Side-chain swaps in a minibinder designed against the toxin YoeB

The starting design was a helical minibinder of 94 residues, modeled against strands and neighboring loops of its target, the toxin YoeB.

Target sequence: MLIIYPSKKFEKSYKQLPKQIKIKAKQKDLIFRENPFDSRLKTHKLKGELKECYAYSVDYSYRVLFHFINRKTVLYLDIGTHRIYQ

Starting binder sequence: NELREALQAAIDFLRKILRKYPYSPGDRRRAERHIRALERAQRTEDEEEILIALILAYSYAGSLAEKYGLDEVEELERRRRRVLALFEEYQRRQ

Folding the sequences together gives this model.
Amino acid sequence: MLIIYPSKKFEKSYKQLPKQIKIKAKQKDLIFRENPFDSRLKTHKLKGELKECYAYSVDYSYRVLFHFINRKTVLYLDIGTHRIYQ
Amino acid sequence: NELREALQAAIDFLRKILRKYPYSPGDRRRAERHIRALERAQRTEDEEEILIALILAYSYAGSLAEKYGLDEVEELERRRRRVLALFEEYQRRQ
């Protein structure tokens, strides 16, 4: 069972999402908690500046940025469009 | 306090391992970027910002230890566990 800590930045960004995106984000979070590498998430490791981080897709445009603290513990860093990578 | 001490200890540790091995220029630049993030965290009162900077810096140091075969693996694991404990304690206070 994963332990997930949402950062203050993630919470702030989440509150500003369109309602439909919030609904999709909750659905993807449930999938993530079961299996972070479920193919529906398109989970991938980032490169460059964010090399310690991963992202998964909420939908075509929106992503969750996260870091594995260890095998059971995850930090949600941000949610949004591709701008969260910068 | 404990977070301030942890920040300085992390900076000192990263600088120590950077002197120890001939890292690629890219790995050196990325380690220096984490040092700068830790130094920025020294100038803030935001506990979460401090803890996240520590978490990410020690995760990166772990990747260096794996890539270059560094001796500091157990010390890194101890530091990562301590920072996680501090972060979990912070979360319980929220």

Binder helix 3 laid I52, I55 and L56 across a strand surface formed by target H67, I69, L75 and L77, while helix 4 covered target I69 and Y5. On one flank, binder D46 and E48 met target K8. On the other, helix 2 faced a charged target loop containing E49, K51 and E52. All structures and changes in binding were predicted computationally, and none was confirmed by measurement.

(1) Per the model, Q91Y probably enhanced recognition of the target relative to the starting design. In helix 4, Q91 had rested against target Y5. The tyrosine kept that contact, reached target P6 and hydrogen-bonded to the backbone of P6 and S7. A ring tipped with a hydroxyl plausibly suited this spot by supplying both packing surface and a partner for exposed backbone. This mutant became the current lead.

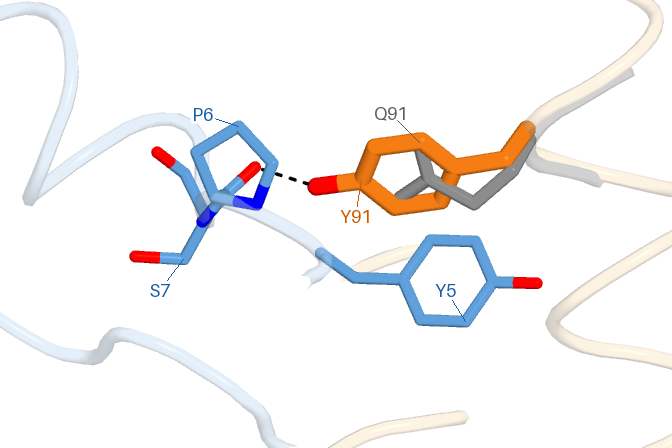
Q91Y beside target Y5, P6 and S7, with the old side chain in gray, the new one in orange and target residues in blue. The close-ups each come from a single predicted structure, whose polar contacts are dashed; only those that persist from model to model count as bonds in the text.

(2) The modeled complex suggested that R80Q, versus the current lead, did not appreciably change binding. R80 in helix 4 had donated a hydrogen bond to the backbone of target I69, whereas glutamine made no lasting contact with the target. The bond therefore appeared dispensable. The swap was not kept.

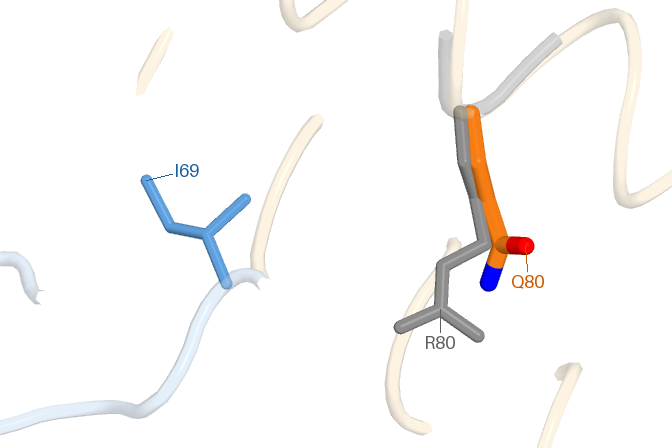
R80Q shown with target I69.

(3) R80M likely made a poorer binder than the current lead and was discarded. Methionine also gave up the backbone bond to target I69. In addition, binder F87 lost its contact with I69, while binder S59 gained a hydrogen bond to target H67. Since glutamine had lost the backbone bond harmlessly, the penalty more plausibly came from altered packing or from leaving a nonpolar side chain without a target partner.

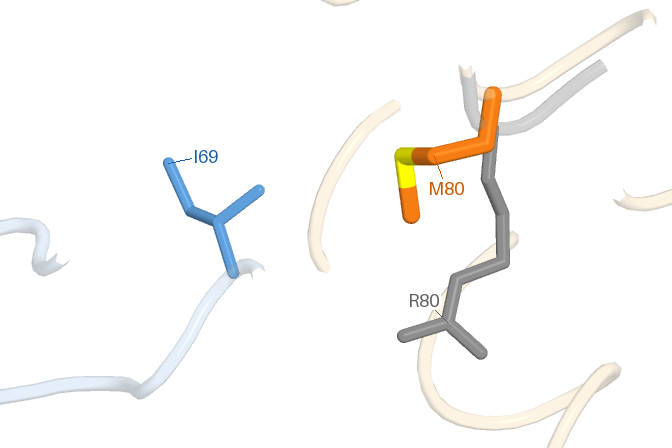
R80M shown with target I69.

(4) As a variant of the current lead, L84F was predicted to be about equally effective. L84 in helix 4 had lain against target I69, and the larger ring extended to T73 as well. However, binder R80, E88 and Y91 lost their respective hydrogen bond to target I69, contact with Y5 and packing against P6. Those losses may have offset the added surface, and leucine stayed.

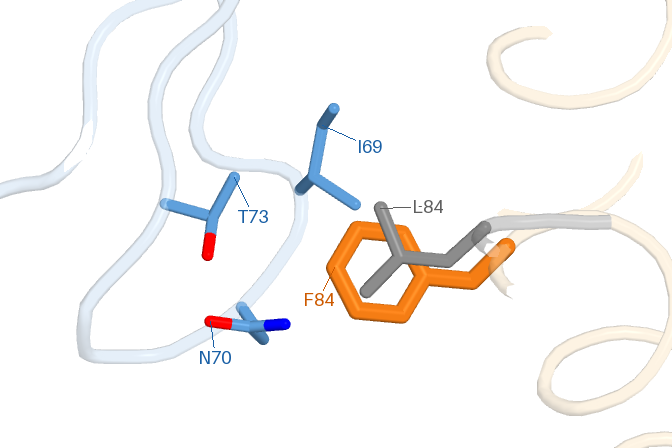
L84F near target I69, N70 and T73.

(5) With S59A, the computed affinity stayed about where it was. S59 in helix 3 had only grazed target H67, and alanine made similarly faint contact with target E52 and H67. Binder R80 again lost its backbone bond. The serine hydroxyl seemed to contribute little, and the current lead was unchanged.

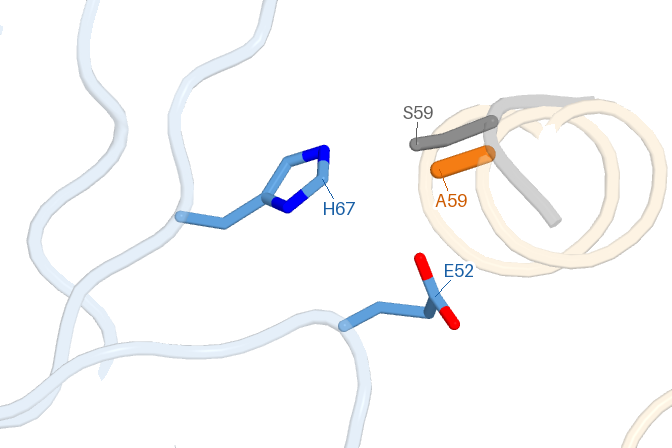
S59A beside target E52 and H67.

(6) Per the model, S59A/Y60A/F87L probably improved recognition of the target. A59 brushed target E52 and H67, A60 preserved the contact that tyrosine had made with E52, and L87 held target Y5 but, unlike phenylalanine, did not reach I69. Binder R80 lost its backbone bond, and Y91 its packing against target P6. Smaller side chains may have let the helices settle more comfortably, but the contacts did not explain the gain. S59A alone had been neutral and the other swaps were not isolated, so none could be credited individually. All three were carried forward with Q91Y.

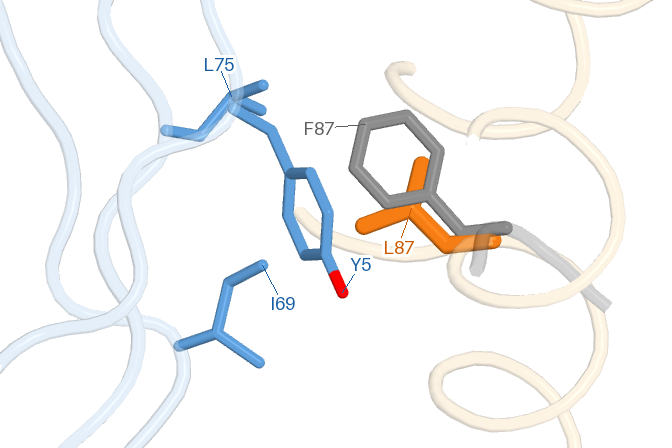
F87L, one swap in this mutant, with target Y5, I69 and L75.

(7) The modeled complex suggested that E48D left binding essentially unchanged. Like glutamate, the shorter aspartate in helix 3 sat against target S7 and K8 and hydrogen-bonded to the K8 backbone. Binder Y91 added packing and a backbone bond at target P6, without net benefit. Either acidic side chain apparently served this loop, and E48 was retained.

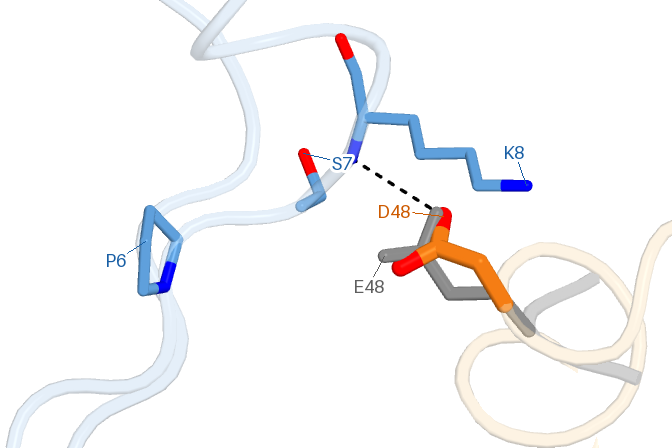
E48D alongside target P6, S7 and K8.

(8) L87R likely gave a far poorer binder than the current lead and was dropped. L87 had leaned against target Y5, but the mutant could not be placed reliably on the target, so its contacts were unknown. One possible explanation was the cost of burying a long, charged side chain against a largely nonpolar strand surface.

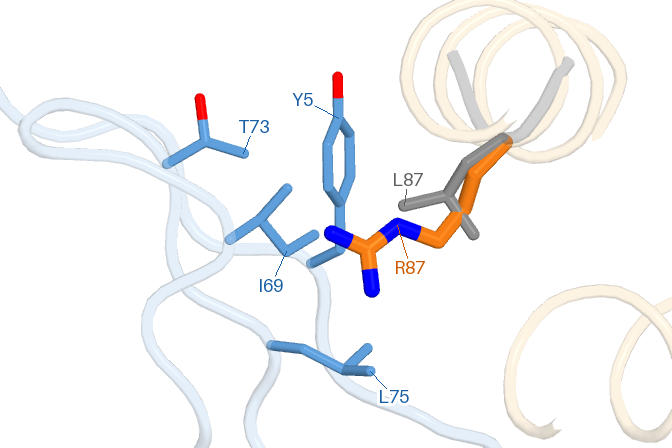
L87R, with the mutant laid onto the earlier design's pose, near target Y5, I69, T73 and L75.

(9) The I52K variant of the current lead was predicted to be a weaker binder. I52 in helix 3 had spanned target L75 and L77, whereas lysine touched only L77. Added contacts between binder Y91 and target P6 did not compensate. The target leucines presumably preferred a branched hydrocarbon to a flexible, charged chain, and isoleucine was kept.

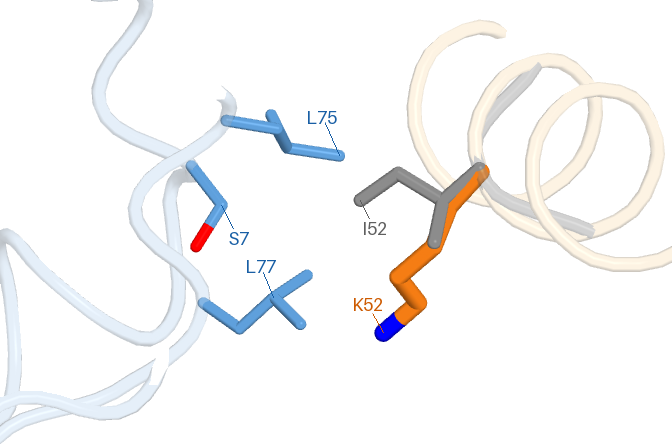
I52K with target S7, L75 and L77.

(10) With I55T, the expected affinity held roughly steady. Threonine, branched like isoleucine but smaller and more polar, maintained the contact from helix 3 to target I69, although binder L87 lost touch with target Y5. The position seemed to tolerate modest polarity, but the swap was not adopted.

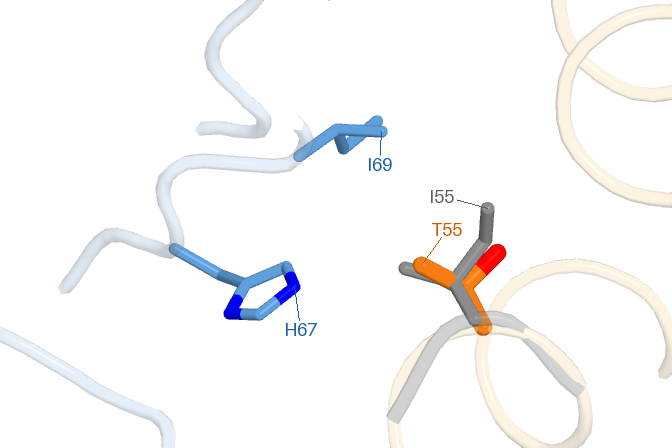
I55T next to target H67 and I69.

(11) According to the model, E48L probably impaired recognition of the target. Leucine still touched target K8 but lost the contact with S7 and the hydrogen bond to the K8 backbone. Binder I52 traded target L77 for S7, while binder D46 added packing against K8 and R80 recovered its bond to target I69. Given the tolerance for aspartate, the likely cause was removal of an acidic hydrogen-bond acceptor beside K8. The swap was rejected.

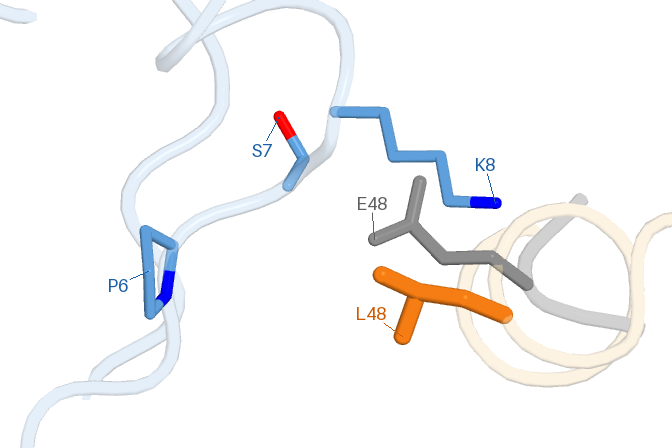
E48L alongside target P6, S7 and K8.

(12) The modeled complex suggested that E48Y, versus the current lead, greatly loosened binding. Tyrosine abandoned target S7 and K8 for Y5 and P6, bonding to the P6 backbone, and binder E49 took over the contacts with K8. Binder I52 again moved from target L77 to S7, and binder H34 lost its hydrogen bond to target E52. Changes on both flanks implied that the bulky ring had shifted the binder's seating. Glutamate stayed.

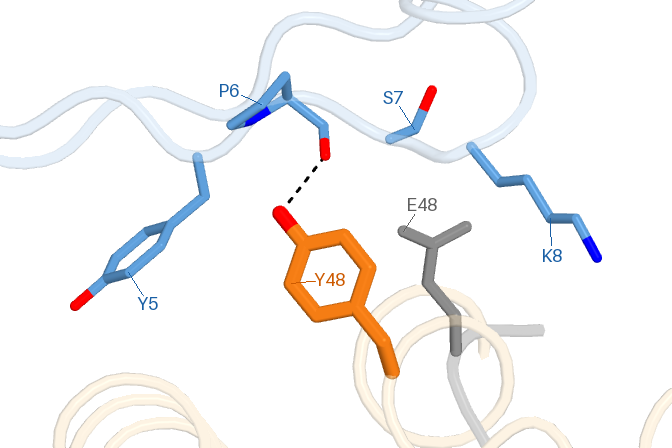
E48Y with target Y5, P6, S7 and K8.

(13) E88Q was predicted to be on par with the current lead. Glutamine lay against target Y5 just as glutamate had, suggesting that this helix 4 contact depended on shape more than on charge. The swap was not carried forward.

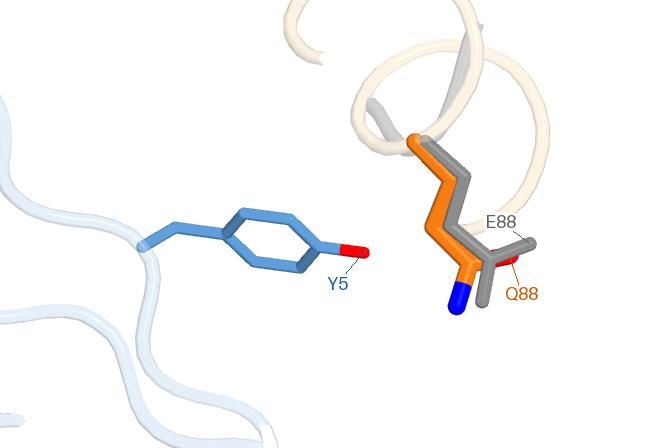
E88Q beside target Y5.

(14) As a variant of the current lead, R30T was computed to bind about equally well. R30 in helix 2 had formed a salt bridge with target E52 while pressing against the like-charged K51. Threonine kept the K51 contact and lost the bridge, and binder D27 gained a salt bridge to K51. Relief of repulsion and the new pairing may have balanced the loss at E52. The current lead stood.

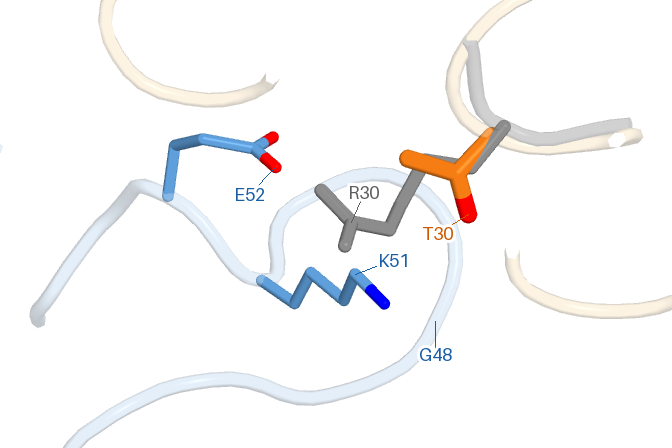
R30T near target G48, K51 and E52.

(15) With R30H, the predicted affinity for the target rose. Histidine nestled against target E49, K51 and E52 and replaced arginine's salt bridge to E52 with a hydrogen bond. Binder D27 again paired with K51. Because threonine had allowed that pairing without a net gain, histidine's advantage probably lay in holding E52 and covering more of the loop while remaining largely uncharged. This mutant became the current lead.

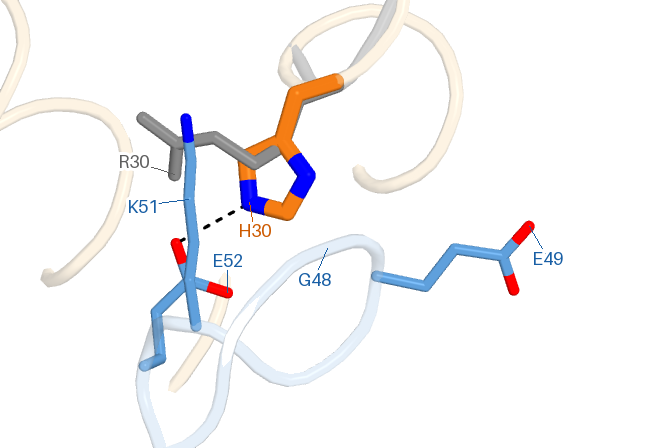
R30H near target G48, E49, K51 and E52.

(16) Per the model, R33Q probably left recognition of the target intact. R33 in helix 2 had lain along target E49 and formed a salt bridge with it. Glutamine kept the packing and bonded to the E49 backbone instead, apparently a fair exchange of polar interactions. Arginine was retained.

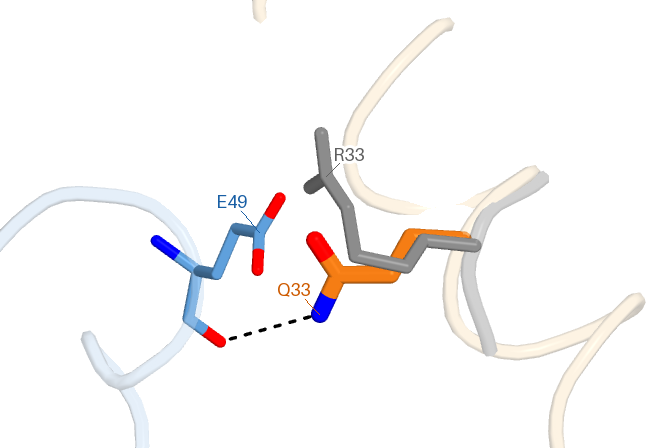
R33Q beside target E49.

(17) The modeled complex suggested that A59V loosened binding sharply relative to the current lead. Alanine had merely skimmed target E52 and H67, whereas valine pressed against both. Binder L87 lost its contact with target Y5, and binder Y91 gained one with target L75. Since serine and alanine had both been tolerated, the branched side chain probably overfilled a tight space and disturbed the fit elsewhere. The swap was discarded.

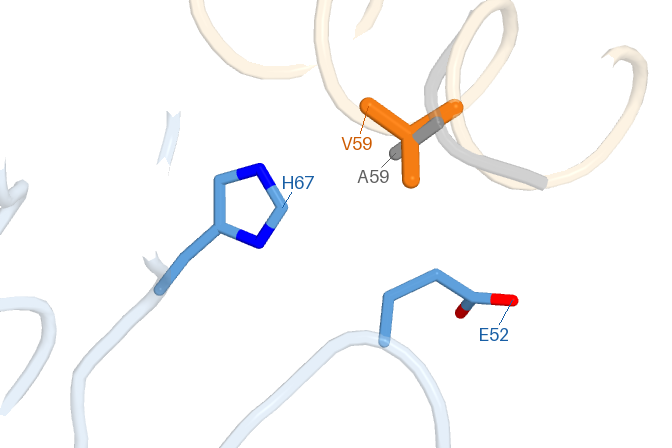
A59V beside target E52 and H67.

The best design overall was mutant 15, which carried R30H/S59A/Y60A/F87L/Q91Y. It was predicted to bind far better than the starting design, and its interface was modeled with confidence.

Final binder sequence: NELREALQAAIDFLRKILRKYPYSPGDRRHAERHIRALERAQRTEDEEEILIALILAYAAAGSLAEKYGLDEVEELERRRRRVLALLEEYYRRQ

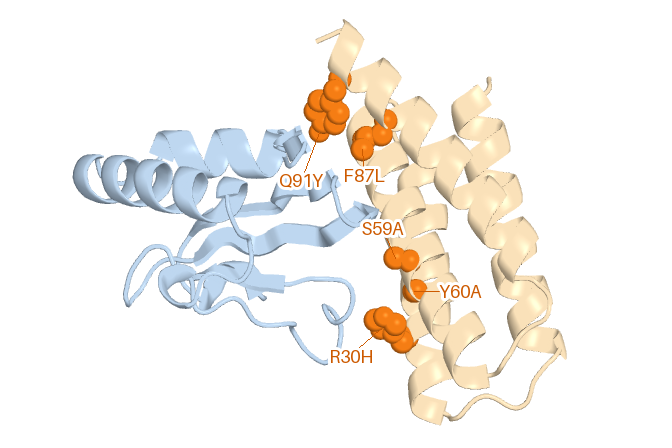
The whole final complex, with the target in pale blue, the binder in pale orange and side chains that differ from the start as orange spheres.

Taken together, the predictions favored a mostly nonpolar center with specific polar contacts on its flanks. Binder I52, I55, L56, L84 and L87 covered the target strands at L75, L77, I69, H67 and Y5. Position 59 needed to stay small, and alanines at 59 and 60 with leucine at 87 were favored as a set. On one flank, tyrosine at 91 combined packing against target Y5 with a bond to the P6 backbone, an acidic residue at 48 held the K8 backbone, and binder D46 paired with the K8 charge. On the other, histidine was preferred at 30, joining binder H34 in bonding to target E52 while binder D27 paired with target K51. Glutamine was tolerated at binder positions 33, 80 and 88, as were threonine at 55 and phenylalanine at 84.

The predictions argued against positive charge at binder positions 52 and 87, nonpolar or aromatic replacements at 48, methionine at 80 and added bulk at 59, even when that bulk touched more of the target.